How does a small helical protein grip a surface where oily side chains lie beside charged ones? Burying hydrocarbon helps, but stripping water from a charge is costly unless a polar partner takes its place. Our target, a bacterial resolvase domain protein, poses this problem with a hydrophobic patch bordered by arginines.

Target sequence: MENCKFVSYLRVSTVRQGTSGLGLEAQRAAVAVFLNGGDWILVQEVLEVESGKSNDRPALATALKLCRKHRATLVIAKLDRLARNVAFISNLMESGVEFVAVDMPQANRFVVHILAAVAEQEAEAT

Starting binder: SEYERFLMMFLRLARRAGKEALELFLEILEALLAKARERDPNGDDPEEREYIRIYENVIRETRRAIREFDQ

A model of the two together, with the target as the first chain:
Amino acid sequence: MENCKFVSYLRVSTVRQGTSGLGLEAQRAAVAVFLNGGDWILVQEVLEVESGKSNDRPALATALKLCRKHRATLVIAKLDRLARNVAFISNLMESGVEFVAVDMPQANRFVVHILAAVAEQEAEAT
Amino acid sequence: SEYERFLMMFLRLARRAGKEALELFLEILEALLAKARERDPNGDDPEEREYIRIYENVIRETRRAIREFDQ
Repeated sequence: MENCKFVSYLRVSTVRQGTSGLGLEAQRAAVAVFLNGGDWILVQEVLEVESGKSNDRPALATALKLCRKHRATLVIAKLDRLARNVAFISNLMESGVEFVAVDMPQANRFVVHILAAVAEQEAEAT
Repeated sequence: SEYERFLMMFLRLARRAGKEALELFLEILEALLAKARERDPNGDDPEEREYIRIYENVIRETRRAIREFDQ
């Protein structure tokens, strides 16, 4: 059970209106399908409300704190264009929090390799 | 661009991490490229065109790195 806790990170945009009916509920469904009804325990669902004018992600900071407190995995429902946000990815990588992205499951495996390489580089510098 | 330099940093780290990391990076880049093309199928969005160009460049460099690893 210790490695079965998660925090879900969902986002909606105040700027977009098109197919928004598939936004939040679709993300919840995608997380549920991805976890395949396993032994995962939801610590908390955290919702980021995005405006077109700010790069701040206070909900991400909240989600990372919860993950550290509960030793939980961060489940990002939709990475999508967040993969273009250098600050978001940097904060996520620096947090030391294990994460998965539902819409890009290979990202977790890649990051594991990168963090291992960084740790090896740091040990060599010592 | 900042984003292209950021992706090239990941390429350098993937090279150090090994062939499996390079192959995963390539998969991620191809998925990002496919999504960008889906968002701009007619090529009319200059912002998406720039991301597409960046992804194509980094994919080319990643494939080169994989070939060099196999030597």

Every structure and every change in binding here comes from a computational model that judges predicted interfaces, and none is measured. The binder has three helices and 71 residues; every residue we discuss with a higher number belongs to the target. Each candidate is built on, and compared with, the baseline, meaning the best design so far.

Q: Ala36, in binder helix 2, grazes the target's Arg84, while Glu48, in helix 3, forms a salt bridge with it. How would you characterise the outcome of A36W with E48Q?

A: Predicted binding is greatly impaired, and the baseline stays. No reliable bound arrangement emerges. Neutralising the bridge or adding a bulky indole could be responsible, and this pair cannot tell us which.

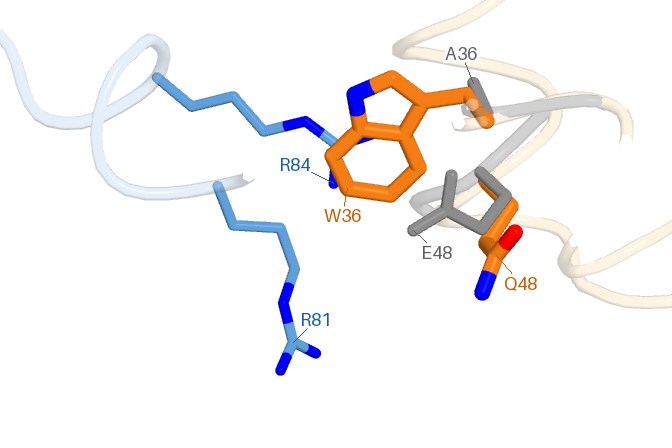
A36W and E48Q are laid onto the baseline pose near Arg81 and Arg84, with old side chains gray, new ones orange and target residues blue. These views use one predicted model apiece and draw its polar contacts as dashes; the discussion ignores those that don't recur across predictions.

Q: Leu13, in helix 1, rests on the target's Ile114, and Leu32, in helix 2, on Ala83 and Met104. If the binder carried L13I and L32A, would binding get stronger?

A: No, it is predicted to weaken sharply, and we keep neither edit. The model cannot place this binder with confidence. Alanine probably leaves a hollow, and isoleucine, branching close to the backbone, may fit differently from leucine.

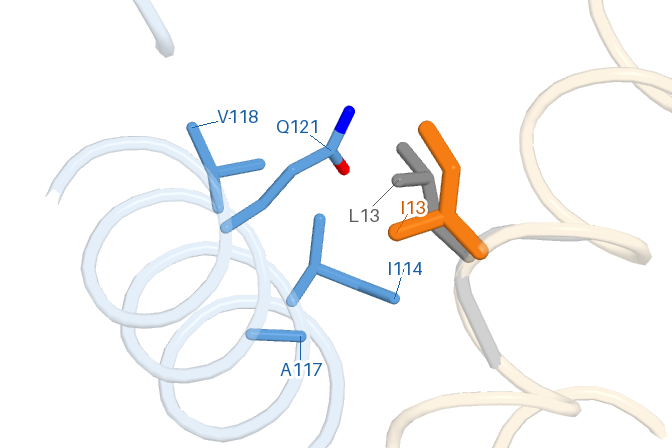
L13I is overlaid on the baseline pose beside target Ile114, Ala117, Val118 and Gln121.

Q: Leu24, in helix 2, lies against the target's Arg109 and Phe110, and Tyr51, in helix 3, against Arg84. What's the verdict on L24A with Y51F?

A: Unfavourable, with weaker predicted binding, so the baseline holds. Ala24 retains only Phe110, while Phe51 still meets Arg84. Elsewhere, Glu27 gains a salt bridge to Arg109 and Lys35 reaches Met104, but Ala17 leaves His113. Losing the leucine's bulk is a plausible cost, though neither edit is isolated.

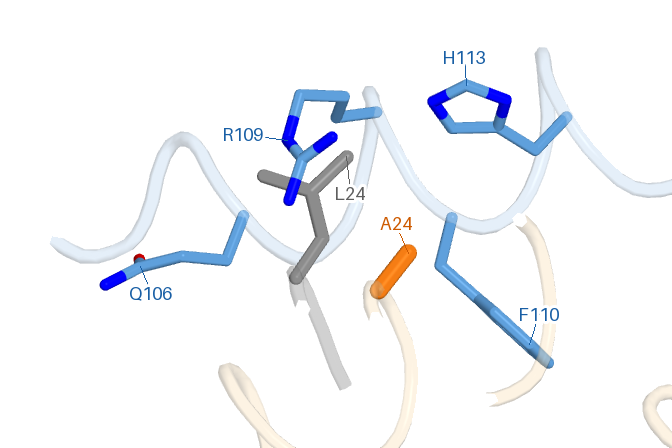
L24A is shown with target Gln106, Arg109, Phe110 and His113.

Q: Glu2, in helix 1, just brushes the target's Val86, and Glu27, in helix 2, leans on Gln106. If you tried E2Y and E27I, what would you anticipate?

A: A steep predicted decline, and both edits are dropped. There is no dependable pose to inspect. Both remove negative charge, which may matter opposite an arginine-rich site.

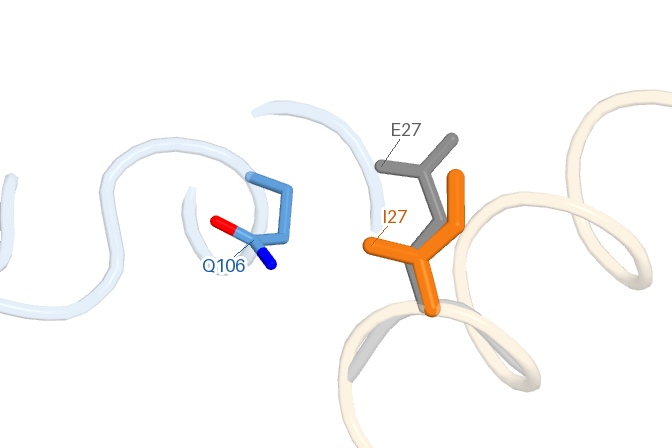
E27I is superimposed on the baseline pose next to target Gln106.

Q: Phe6, in helix 1, covers the target's Val86 and Ile89, and Tyr51 flanks Arg84. Give a verdict on F6I with Y51W: tighter, looser, or the same?

A: Looser in the model, so the baseline remains. Both new residues keep the old partners. Glu2 and Tyr3 gain contact with Val86, and Leu24 with Gln106, while Arg39 stops packing against Arg81. These contacts do not readily explain the decline.

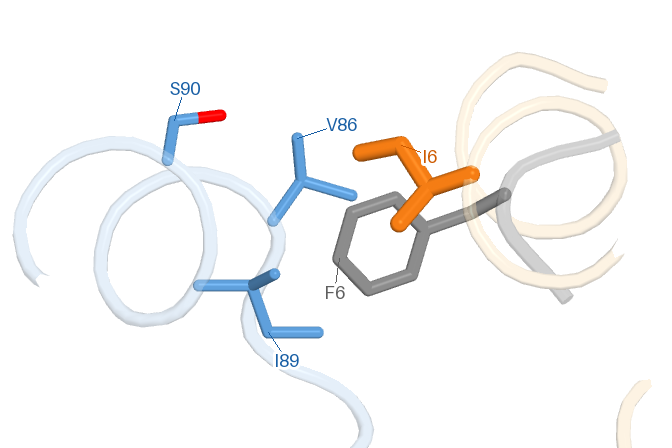
F6I appears beside target Val86, Ile89 and Ser90.

Q: Return to Leu24, on the target's Arg109 and Phe110, and Tyr51, on Arg84. Is L24F with Y51Q a neutral change?

A: No, it is predicted to be highly detrimental, and is discarded. No trustworthy complex results. A rigid ring might crowd position 24, while glutamine removes the aromatic face beside Arg84.

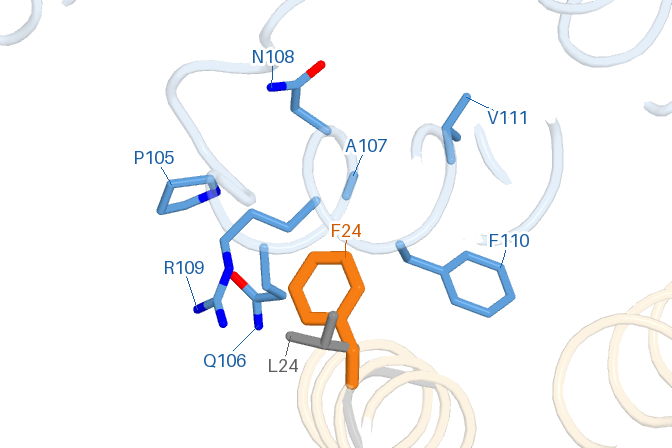
L24F is placed on the baseline pose along the target stretch from Pro105 to Val111.

Q: In helix 2, Ala21 touches the target's His113 and Glu27 touches Gln106. How would you characterise A21M with E27I?

A: Computed binding is impaired, and the baseline stands. Met21 reaches Phe110, His113 and Ile114, Ile27 keeps Gln106, and Glu2 gains Val86. However, Ala17 and Glu20 lose His113, and Ile28 loses Met104. Methionine may wedge its neighbours away, or the lost charge may be the cost.

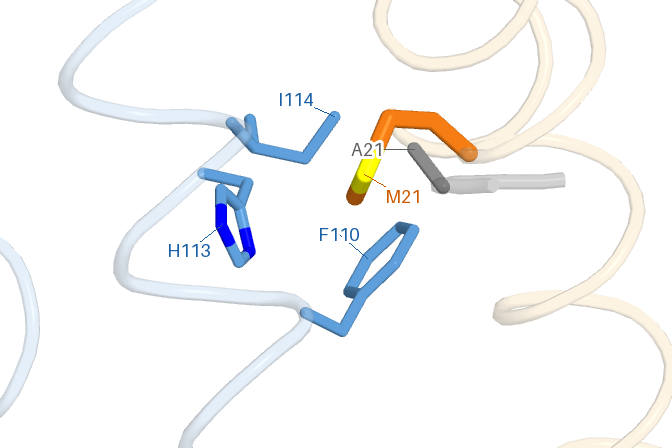
A21M is drawn among target Phe110, His113 and Ile114.

Q: Phe10, in helix 1, sits against the target's Met93, Phe110 and Ile114. If the binder carried F10Y, would binding strengthen?

A: No, predicted binding stays about the same, and Phe10 remains. Tyrosine meets the same residues, suggesting that its hydroxyl is tolerated but adds little.

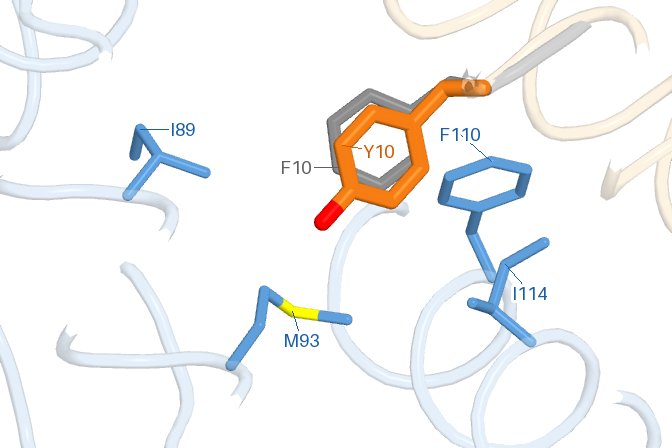
F10Y is shown with target Ile89, Met93, Phe110 and Ile114.

Q: Phe25, in helix 2, contacts the target's Phe110, and Leu32 contacts Ala83 and Met104. What's the verdict on F25L with L32F?

A: Neutral. Modelled binding is essentially unchanged, and we keep the baseline. Leu25 retains Phe110, Phe32 adds Asp80, and Ala31 gains Met104, but Tyr3 loses its hydrogen bond to the Ala83 backbone. Gains and losses may cancel.

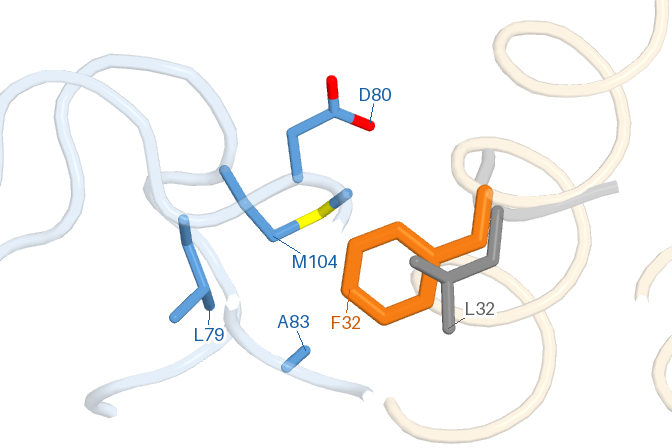
L32F appears with target Leu79, Asp80, Ala83 and Met104.

Q: Take Phe6 again, over the target's Val86 and Ile89, and Tyr51, beside Arg84. What would you anticipate from F6M with Y51W?

A: A decline in predicted binding, so neither is adopted. The partners persist, and Glu2 and Tyr3 gain Val86, leaving no obvious explanation in the contacts. Both candidates that replace Phe6 also carry Trp51, so we cannot separate losing one ring from enlarging the other.

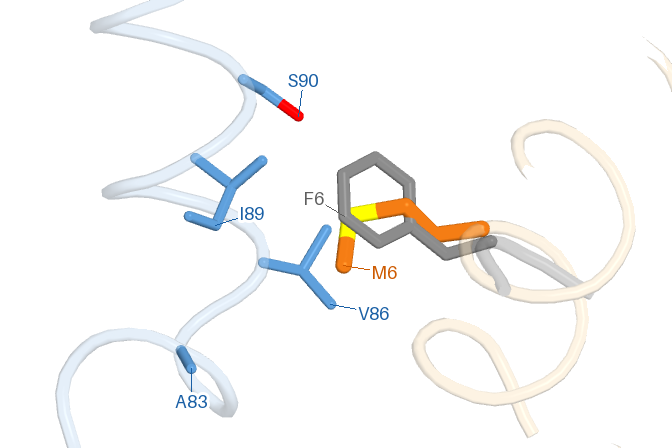
F6M is drawn near target Ala83, Val86, Ile89 and Ser90.

Q: Tyr51 lies against the target's Arg84. Give a verdict on Y51K alone: tighter, looser, or the same?

A: Much looser, by prediction, and tyrosine stays. The model settles on no convincing pose. Lysine removes the ring and puts positive charge near an arginine, so lost packing and repulsion are both plausible causes.

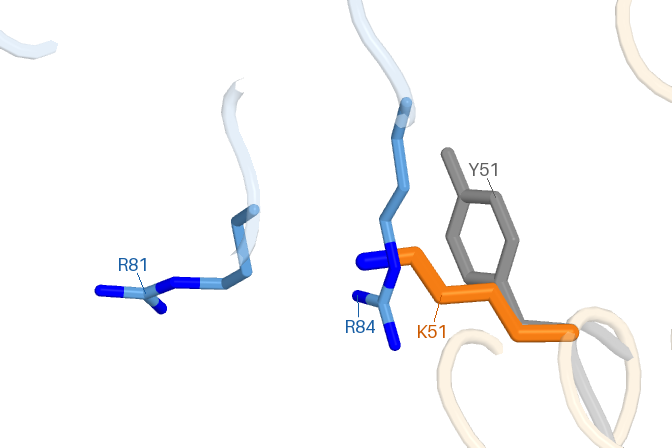
Y51K is overlaid on the baseline pose near target Arg81 and Arg84.

Q: Ala21 meets the target's His113, and Phe25 meets Phe110. Is A21L with F25P neutral for binding?

A: No, the model finds it severely detrimental, and the baseline is retained. The bound geometry is uncertain. Proline lacks the amide hydrogen a helix needs and may disrupt helix 2, although the larger residue at 21 could contribute.

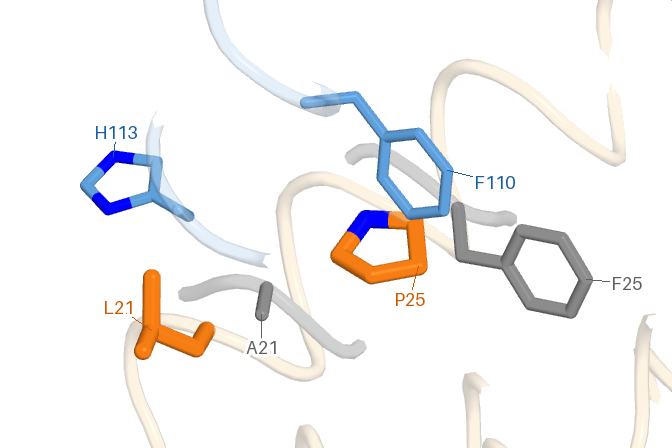
A21L and F25P are shown with target Phe110 and His113.

Q: Leu13 rests on the target's Ile114. How would you characterise the outcome of L13W?

A: Predicted binding improves, and this becomes the baseline. Trp13 keeps Ile114 and extends to Ala117, Val118 and Gln121. Here a single edit earns the credit, probably because the broad indole covers successive turns of the target helix that leucine cannot span.

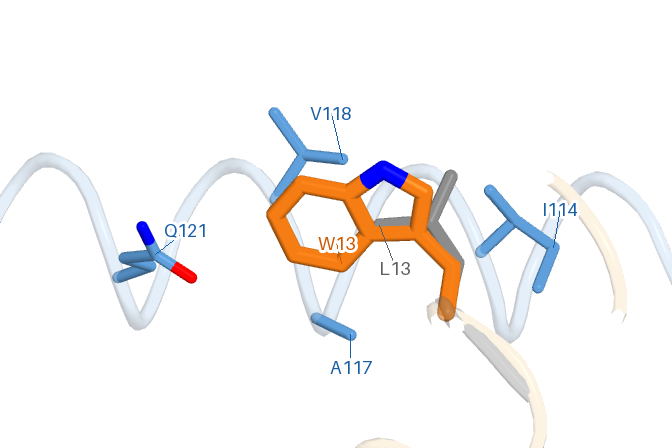
L13W is drawn beside target Ile114, Ala117, Val118 and Gln121.

Q: With Trp13 in place, Leu24 still contacts the target's Arg109 and Phe110. If the binder carried L24F, would binding get stronger?

A: No, it is expected to weaken greatly, so leucine stays. Phe24 adds His113, but Trp13 loses Ala117 and Gln121. The ring may shift how the binder sits, buying a local contact at the expense of the overall fit.

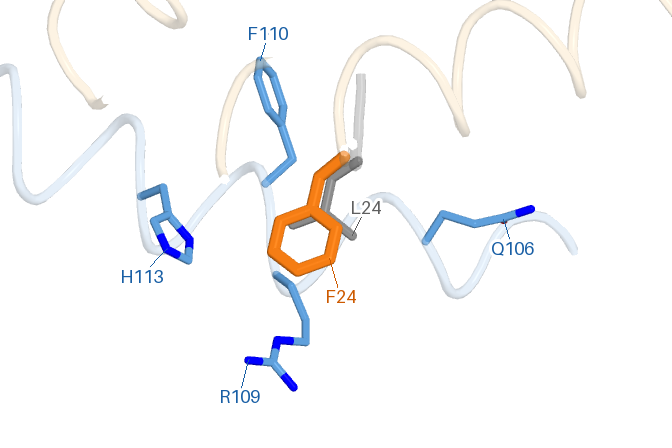
L24F appears among target Gln106, Arg109, Phe110 and His113.

Q: In helix 3, Tyr51 presses against the target's Arg84 and Tyr55 hydrogen-bonds to it. What's the verdict on Y51F with Y55W?

A: Favourable: predicted binding improves, and both edits join Trp13 in the baseline. Phe51 keeps Arg84, while Trp55 only skims it, without the hydrogen bond. Leu32 gains Asp80, and Ala14 loses Phe110. The contacts do not account for the gain, and neither edit can claim it alone.

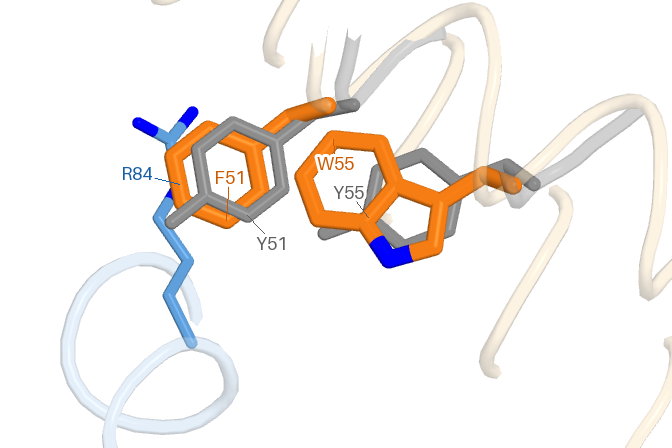
Y51F and Y55W are shown around target Arg84.

Q: Tyr3, in helix 1, touches the target's Ala83 and Arg84 and hydrogen-bonds to the Ala83 backbone. Phe25 touches Phe110. If you tried Y3F with F25M, what would you anticipate?

A: A large computed decline, leaving the baseline as it is. No credible pose is found. Phenylalanine lacks the hydroxyl for that bond, but the F25L and L32F candidate loses the bond without net harm, so we should not blame this alone. Methionine may also fit poorly.

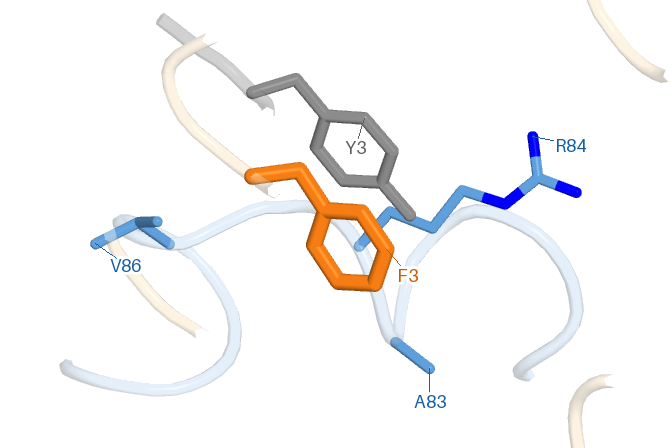
Y3F is drawn with target Ala83, Arg84 and Val86.

Q: Glu48 forms its salt bridge with the target's Arg84. Give a verdict on E48P: tighter, looser, or the same?

A: Far looser in the prediction, and glutamate stays. The binder cannot be reliably positioned. Proline may distort helix 3, but both replacements tried here remove the charge, which is consistent with the bridge mattering.

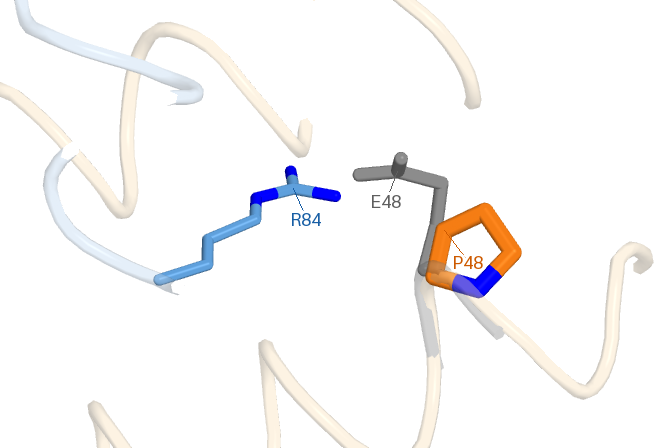
E48P is laid onto the baseline pose beside target Arg84.

Q: Phe10 now contacts the target's Ile89, Met93, Phe110 and Ile114, while Ala31, in helix 2, scarcely reaches Gln106. Is F10L with A31Q a neutral change?

A: No, it is predicted to be beneficial, and both edits enter the baseline. Leu10 keeps only Met93 and Phe110. Gln31 lies against Met104 and hydrogen-bonds to Gln106 and the Asp103 backbone, while Tyr3 gains Val86. The new polar bonds are an attractive explanation, though neither edit is tested separately.

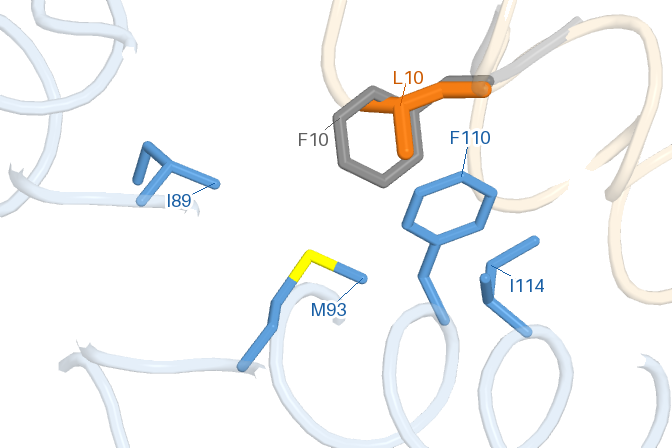
F10L is shown with target Ile89, Met93, Phe110 and Ile114.

That candidate is the best overall. It carries F10L, L13W, A31Q, Y51F and Y55W, has a confidently modelled interface, and is predicted to bind far better than the starting design.

Final binder: SEYERFLMMLLRWARRAGKEALELFLEILEQLLAKARERDPNGDDPEEREFIRIWENVIRETRRAIREFDQ

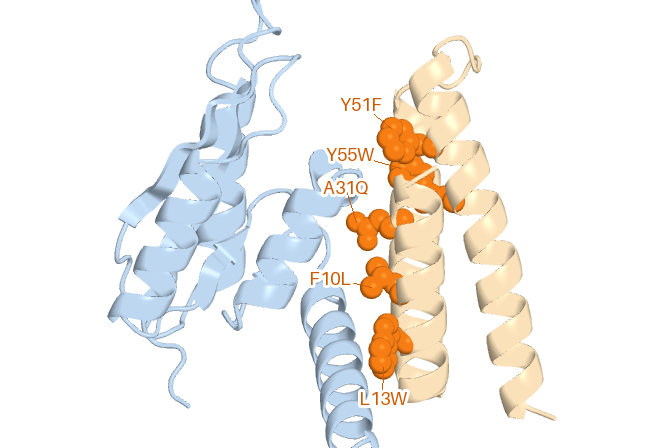
The whole final complex shows the target in pale blue, the binder in pale orange and the changed side chains as orange spheres.

So what does this target want? At the centre, the predictions favour hydrophobic side chains of well-matched size. The clearest case is tryptophan at binder position 13, spanning the target's Ile114 to Gln121. Leu10, Leu24, Phe25 and Ile28 surround the target's Phe110, Phe6 covers Val86 and Ile89, Leu32 meets Ala83 and Met104, and small alanines at 17 and 21 accommodate His113. Position 10 appears fairly tolerant.

Around the edge, the favoured design supplies polar partners. Binder Glu20 and Glu48 pair with the target's Arg109 and Arg84, binder Arg39 pairs with Asp80, and Tyr3 and Gln31 hydrogen-bond to the target backbone. Aromatic rings at 51 and 55 flank Arg84.

The predictions argue most directly against phenylalanine at 24, lysine at 51 and proline at 48. Paired edits also suggest caution about proline at 25, removing acidic residues, enlarging Ala21, or shrinking Leu24 or Leu32 to alanine. Added bulk seems most useful where it reaches uncovered target surface without displacing its neighbours.